Q: The target is a plasmid stabilization system protein from Streptomycetaceae.

Target sequence: MSHTVVWEHAAAEGLKRLRARYGDAVKPFVRAVNALGSDPEPPASSKLGGTSLRRLRVGDFRATYEIDGTRIAVKILTVGATPA

Starting nanobody: DVQLVESGGGLVQPGGSLRLSCAASGRLSDNYLVGWFRQAPGKEREFVVAIQIRPGTNDAVSLEGRFTISRDNAKNTVYLQINSLRPEDTAVYYCASLRRGRGIFVLNPEPYDYWGQGTLVTVSS

A: Every structure and binding outcome here is computed rather than measured.

Q: Numbering each chain sequentially, the first design makes Gly101→Arg and Pro111→Asn in the binder's CDR3. Gly101 has no steady contact, while Pro111 rests on target Thr4. Does this strengthen or weaken the predicted complex?

A: It weakens it greatly, so the starting sequence remains the working design. No reliable pose emerges. Glycine and proline both shape loops, so either substitution could disturb CDR3.

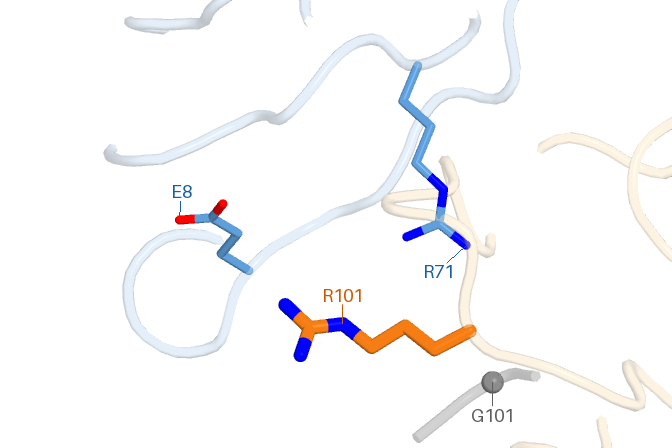
Gly101→Arg laid onto the earlier pose near target Glu8 and Arg71, with the old side chain gray, the new one orange and target residues blue. Here and below, any dashes link polar atoms that lie close in one sampled model; the description keeps to bonds found in a majority of the models.

Q: Binder Ile104, also in CDR3, packs against target Val6. True or false: Ile104→Leu with Pro111→Tyr would outperform the working design.

A: False, it is predicted to underperform badly, with no dependable pose. Leucine is chemically close to isoleucine, which casts suspicion on losing the proline, though the pair cannot be separated.

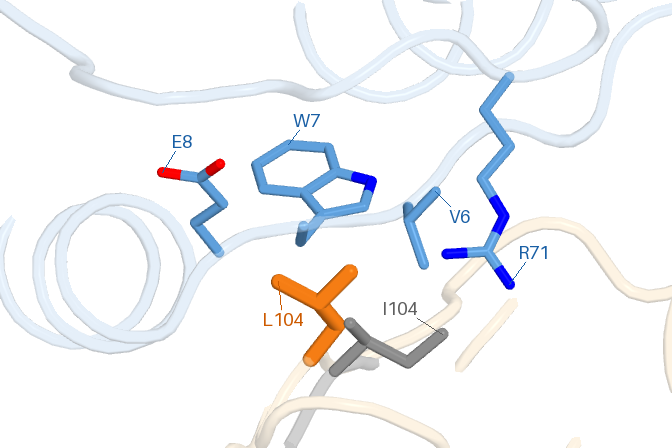
Ile104→Leu beside target Val6, Trp7, Glu8 and Arg71.

Q: At those same sites, facing target Val6 and Thr4, do Ile104→Phe and Pro111→Lys improve complementarity?

A: No, predicted binding worsens sharply, and the binder's placement is uncertain. Replacing Pro111 is the common thread so far, so this says little about phenylalanine at 104.

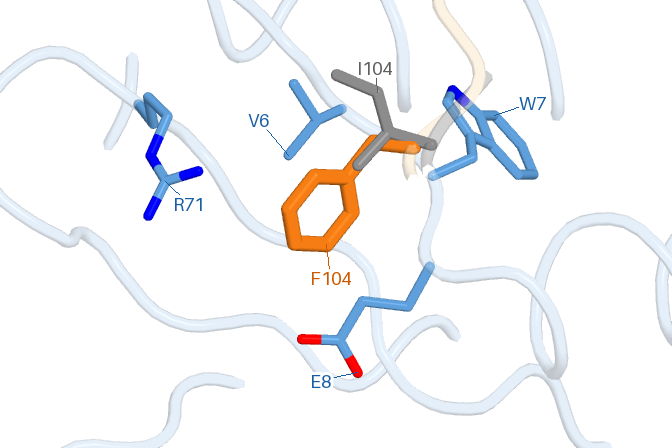
Ile104→Phe near target Val6, Trp7, Glu8 and Arg71.

Q: Binder Phe105 in CDR3 makes a backbone-to-backbone hydrogen bond with target Trp7 and touches Ala12. Could Phe105→Trp cost the binder some grip?

A: No, the predicted grip tightens, and Trp105 joins the working design. It keeps the same contacts, so they don't explain the gain. The larger ring may cover the surface around the target's small Ala12 more fully.

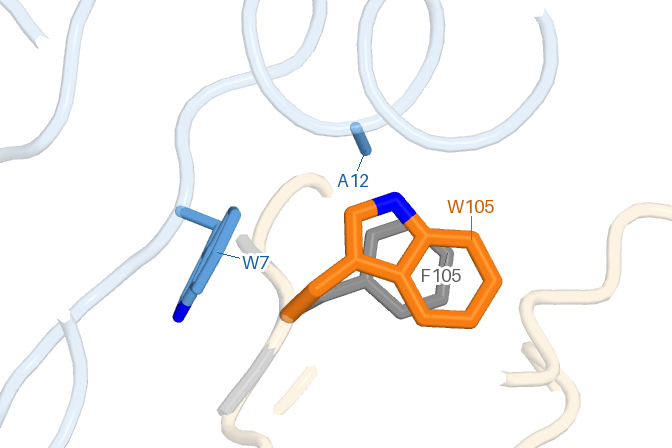
Phe105→Trp with target Trp7 and Ala12.

Q: What verdict would you give Ile104→Leu with Pro111→Asn, replacing the residues against target Val6 and Thr4?

A: Unfavourable; predicted binding goes far down. Leu104 touches target Val6 and Glu8, and Asn111 still meets Thr4, but the binder shifts and its framework Glu64 loses a salt bridge to target Lys27. A change in the loop can apparently disturb contacts well beyond it.

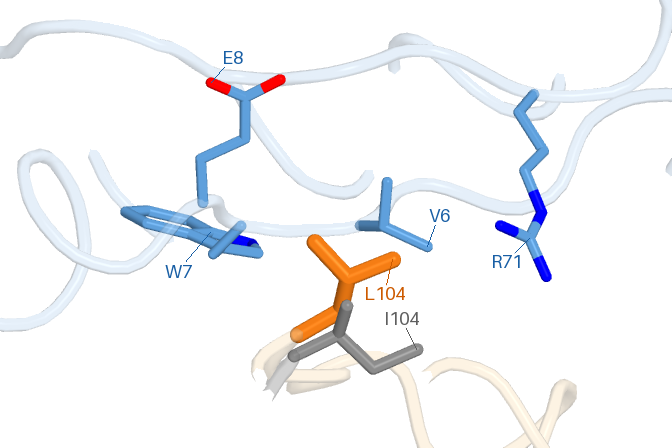
Ile104→Leu among target Val6, Trp7, Glu8 and Arg71.

Q: Binder Trp105 contacts target Trp7 and Ala12, and Asn108 in CDR3 lies against target Asn34. Do Trp105→Tyr and Asn108→Ser strengthen or weaken the complex?

A: Neither; predicted binding is about the same, and the working design stays. Tyr105 preserves the backbone bond and the packing. Ser108 makes no steady contact, while binder Val61 picks up target Leu15. This suggests that another aromatic can serve at 105 and that Asn108 contributes little, although opposing effects could cancel.

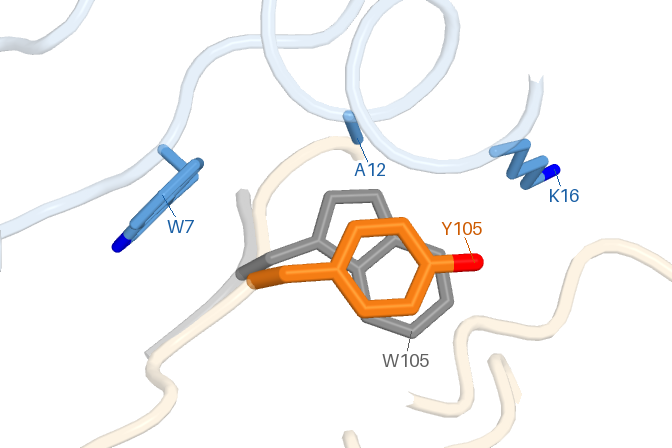
Trp105→Tyr near target Trp7, Ala12 and Lys16.

Q: True or false: Gly101→Pro, at a site without steady contact, plus Pro111→Glu, facing target Thr4, would beat the working design.

A: False, it is expected to fall far behind. Pro101 gains no steady contact. Glu111 touches and hydrogen-bonds to target Thr4, but the pose moves and binder Leu107 loses its backbone bond to target Asn34. The new bond probably cannot make up for a displaced loop.

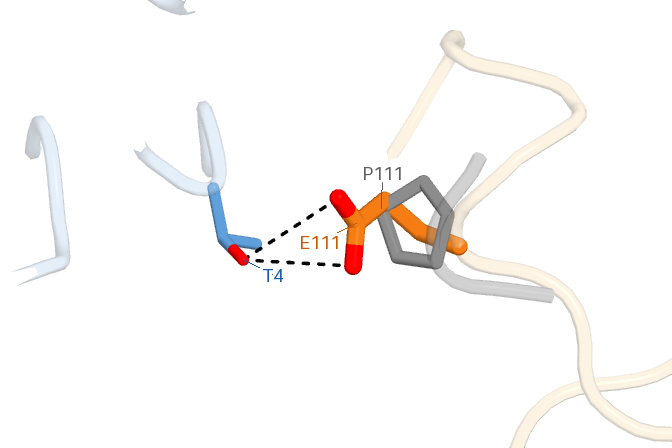
Pro111→Glu beside target Thr4.

Q: Binder Asp59 in CDR2 forms a salt bridge with target Lys16, near the like-charged Glu13. Does Asp59→Ala improve the fit when paired with Trp105→Phe, at target Trp7 and Ala12?

A: No, modelled binding becomes much worse, and no trustworthy pose remains. Restoring Phe105 undoes an earlier gain, but the starting design holds a pose with it. Alanine's inability to form the salt bridge is therefore a likely additional cause.

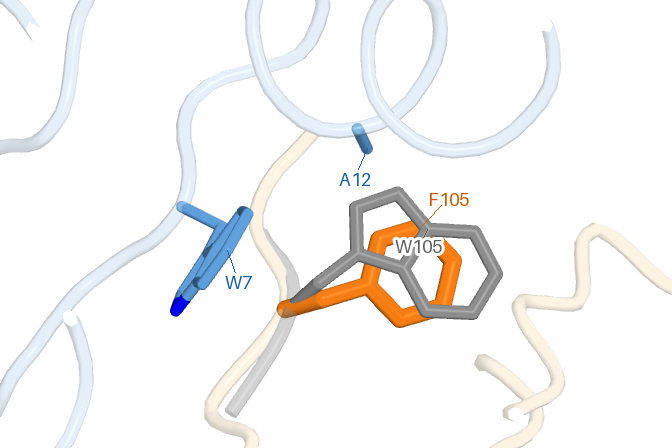
Trp105→Phe next to target Trp7 and Ala12.

Q: Could Asn108→Asp alone, where the binder meets target Asn34, loosen its hold?

A: Yes, the predicted hold loosens drastically, leaving no convincing pose. Aspartate is nearly the size of asparagine, so the likely problem is a negative charge, costly to strip of water, beside the target's uncharged Val5 and Asn34.

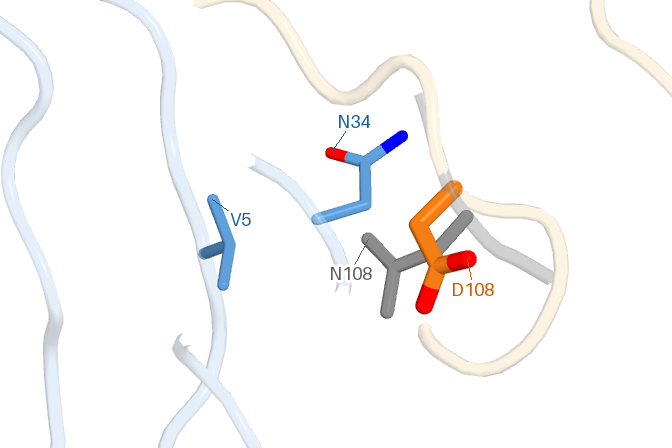
Asn108→Asp near target Val5 and Asn34.

Q: What is the verdict on Pro111→Glu by itself, at the contact with target Thr4?

A: Unfavourable; computed binding drops steeply. Glu111 still touches Thr4, but the binder repositions. Its Asp59 and Glu64 lose their salt bridges to target Lys16 and Lys27, while new ones link binder Glu46 to Lys27 and Glu64 to target Arg19. Since every replacement for Pro111 fares poorly, its rigid ring plausibly sets the loop's shape.

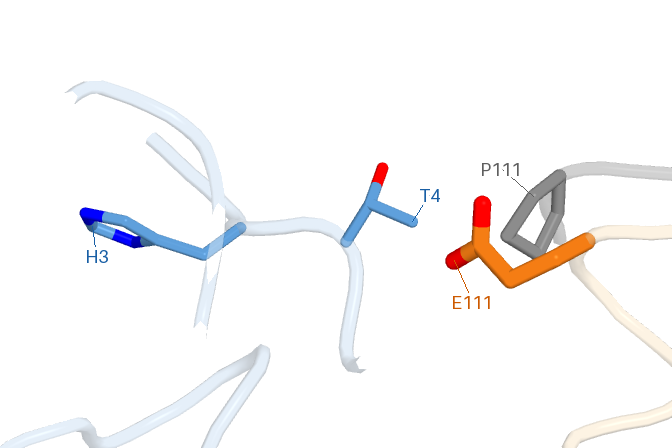
Pro111→Glu by target His3 and Thr4.

Q: Binder Val106 in CDR3 only grazes target Val5, and Asn108 touches target Asn34. Do Val106→Phe and Asn108→Leu strengthen or weaken the complex?

A: They weaken the predicted complex severely, and its geometry is unclear. Valine favours an extended backbone, which may support the neighbouring bond to target Trp7, and leucine lacks a polar group to offer Asn34. Either substitution could be responsible.

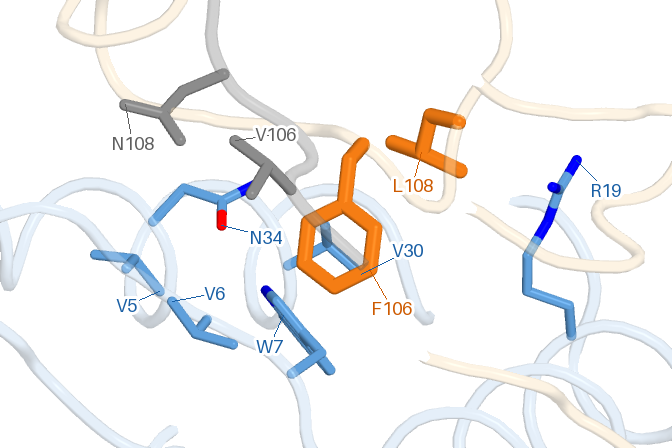
Val106→Phe and Asn108→Leu with target Val5, Val6, Trp7, Arg19, Val30 and Asn34.

Q: Binder Ile104 sits on target Val6, and Trp105 meets target Trp7 and Ala12. True or false: Ile104→Trp with Trp105→Lys would outperform the working design.

A: False, it is predicted to do far worse, without a credible pose. Lysine puts a flexible, charged chain where aromatic rings have served, and tryptophan may be too bulky at 104. Their separate effects are unknown.

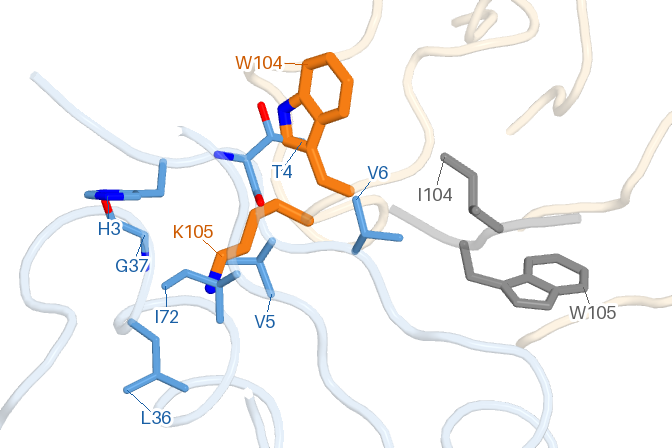
Ile104→Trp and Trp105→Lys laid onto the earlier pose, with target His3, Thr4, Val5 and Val6 among the residues drawn.

Q: Binder Leu107 in CDR3 packs against target Trp7 and bonds through its backbone to target Asn34, which Asn108 also touches. Do Leu107→Met and Asn108→Tyr improve complementarity?

A: Yes, predicted binding improves greatly, and both enter the working design. Met107 keeps leucine's contacts and reaches target Leu15. Tyr108 lies against target Val5 and Asn34 and hydrogen-bonds to the Val5 backbone. Binder Trp105 now packs against Trp7 too, and binder Ser62 bonds to target Arg19 as Leu63 lets go of it. Broader nonpolar contact plus a polar anchor probably explains the gain, though neither substitution can claim it alone.

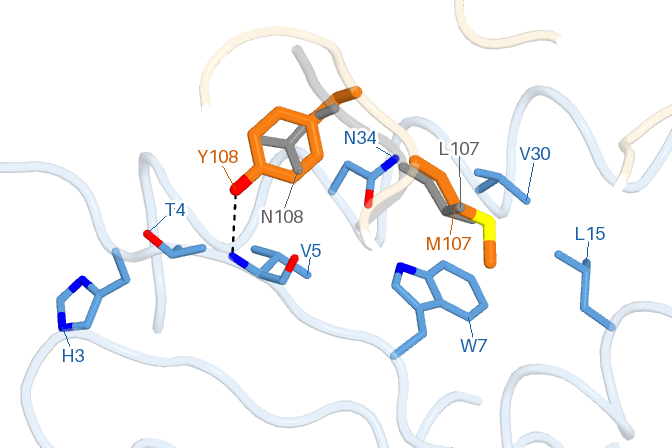
Leu107→Met and Asn108→Tyr amid target Val5, Trp7, Leu15, Val30 and Asn34.

Q: Could Asp59→Val and Ile104→Val, at the salt bridge to target Lys16 and the contact with target Val6, cost some grip?

A: Yes, the expected grip is much looser, and the pose is unresolved. Valine cannot pair with a lysine's charge at 59 and offers less nonpolar surface at 104, so both may contribute.

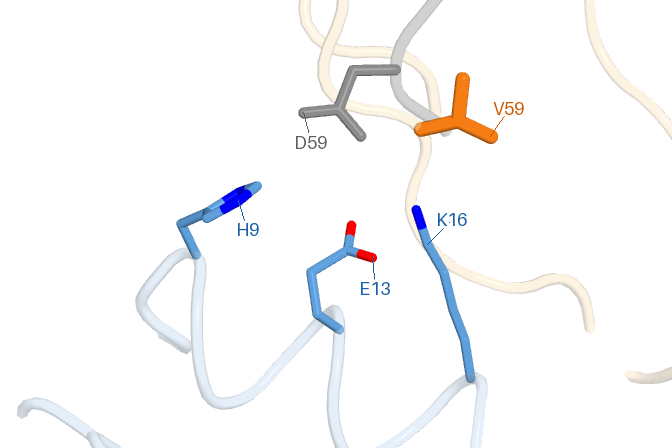
Asp59→Val laid onto the earlier pose near target His9, Glu13 and Lys16.

Q: Binder Asp59 pairs with target Lys16, while Tyr108 touches target Val5 and Asn34 and bonds to the Val5 backbone. How would you judge Asp59→Gln with Tyr108→Phe?

A: Unfavourable; predicted binding falls a long way, with no settled pose. Glutamine lacks the charge and phenylalanine lacks the hydroxyl. Both polar anchors are presumably lost together, so their individual importance stays uncertain.

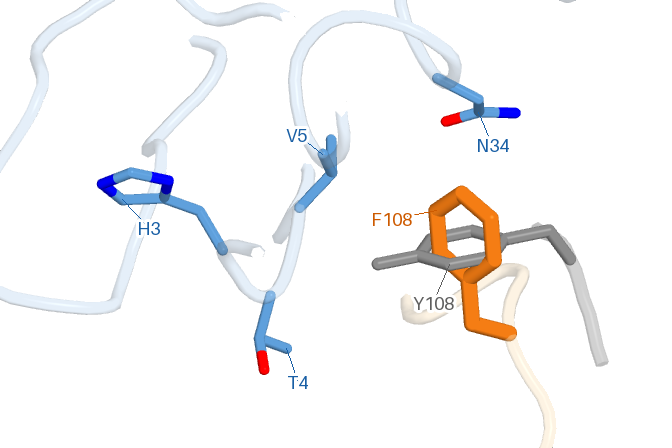
Tyr108→Phe near target His3, Thr4, Val5 and Asn34.

Q: Binder Trp105 contacts target Trp7 and Ala12, and Met107 contacts target Trp7, Leu15 and Asn34. Do Trp105→Phe and Met107→Phe strengthen or weaken the complex?

A: They weaken it greatly in the prediction. Phe105 keeps its backbone bond and Ala12 contact but stops packing against Trp7. Phe107 touches Trp7 and Leu15 and adds target Val30, yet loses the backbone bond to Asn34. Binder Asp59 trades Lys16 for target His9, and Ser62 loses its bond to target Arg19. A rigid ring at 107 may push these anchors out of line, compounding the loss of tryptophan.

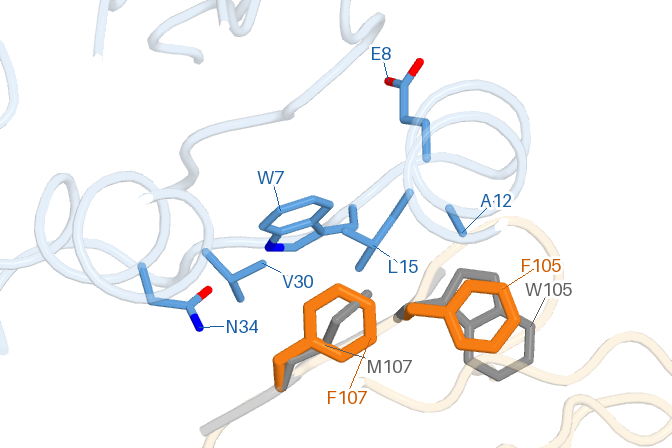
Trp105→Phe and Met107→Phe with target Trp7, Glu8, Ala12, Leu15, Val30 and Asn34.

Q: True or false: Ile104→Phe, at target Val6, with Tyr108→Trp, at target Val5 and Asn34, would surpass the working design.

A: False, it is predicted to trail by a wide margin. Phe104 stays on Val6, and Trp108 keeps tyrosine's contacts while adding target Thr4. However, binder Asp59 loses its salt bridge to target Lys16, and Trp105 stops packing against target Trp7. The extra bulk may fit locally at the expense of contacts further off.

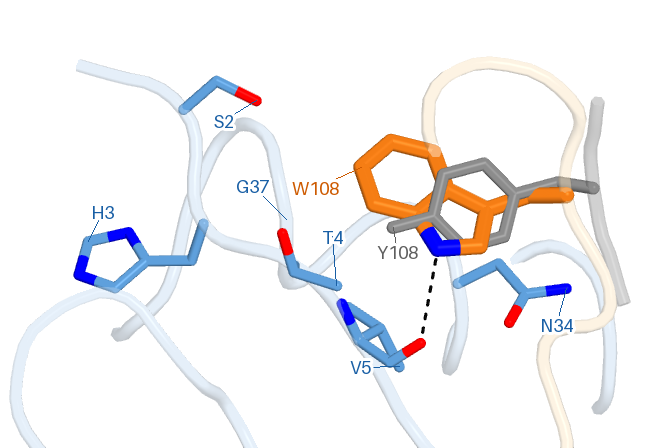
Tyr108→Trp beside target His3, Thr4, Val5, Asn34 and Gly37.

Q: Do Ile104→Phe, at target Val6, and Met107→Leu, at target Trp7, Leu15 and Asn34, improve the fit?

A: Yes, predicted binding improves, and both are carried forward. Phe104 touches target Val6 and Arg71, where an aromatic face could suit the arginine side chain. Leu107 retains Trp7 and the backbone bond to Asn34 but gives up Leu15, and binder Trp105 no longer packs against Trp7. Neither substitution is isolated, but the result suggests that the other Phe104 designs suffer from their accompanying substitutions.

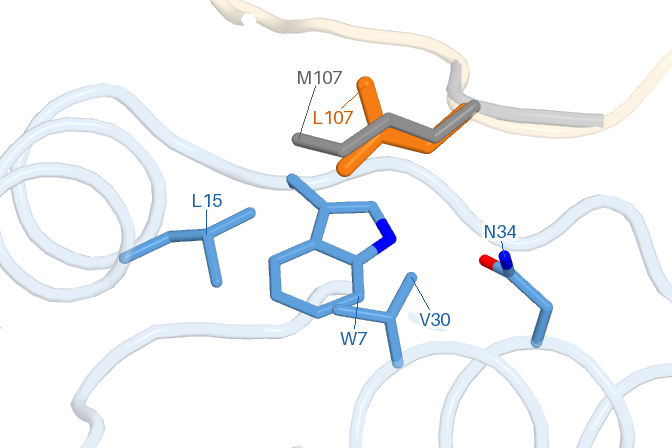
Met107→Leu among target Trp7, Leu15, Val30 and Asn34.

Q: Which design is best overall?

A: This last one, which carries Ile104→Phe, Phe105→Trp and Asn108→Tyr. It has a confidently modelled interface and is predicted to bind far better than the start.

Final sequence: DVQLVESGGGLVQPGGSLRLSCAASGRLSDNYLVGWFRQAPGKEREFVVAIQIRPGTNDAVSLEGRFTISRDNAKNTVYLQINSLRPEDTAVYYCASLRRGRGFWVLYPEPYDYWGQGTLVTVSS

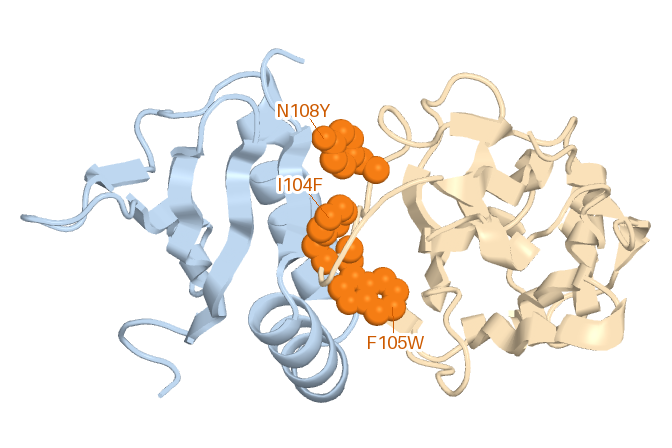
The whole final complex, with the target pale blue, the binder pale orange and the side chains that differ from the start as orange spheres.

Q: What does this target want from a binder?

A: The predictions favour a CDR3 lying along the target's strand from Thr4 to Trp7. That means phenylalanine at 104 against target Val6 and Arg71, and a large aromatic such as tryptophan at 105, over target Ala12 with its backbone bonded to Trp7. Position 107 suits leucine or methionine against Trp7, with a backbone bond to target Asn34. Tyrosine at 108 supplies both packing and a hydrogen bond to the target's Val5 backbone, and proline stays at 111.

They also favour polar anchors on the target's helices: acidic binder Asp59 and Glu64 opposite target Lys16 and Lys27, the Ala60 backbone bonded to Lys16, and Ser62 bonded to target Arg19.

The clearest things to avoid are a negative charge at 108 and replacing Pro111. Paired substitutions also argue, less firmly, against neutralizing Asp59, lysine at 105, phenylalanine at 106 or 107, and tryptophan at 104 or 108. Added contacts tend not to help predicted binding when they come at the cost of the existing salt bridges and backbone bonds.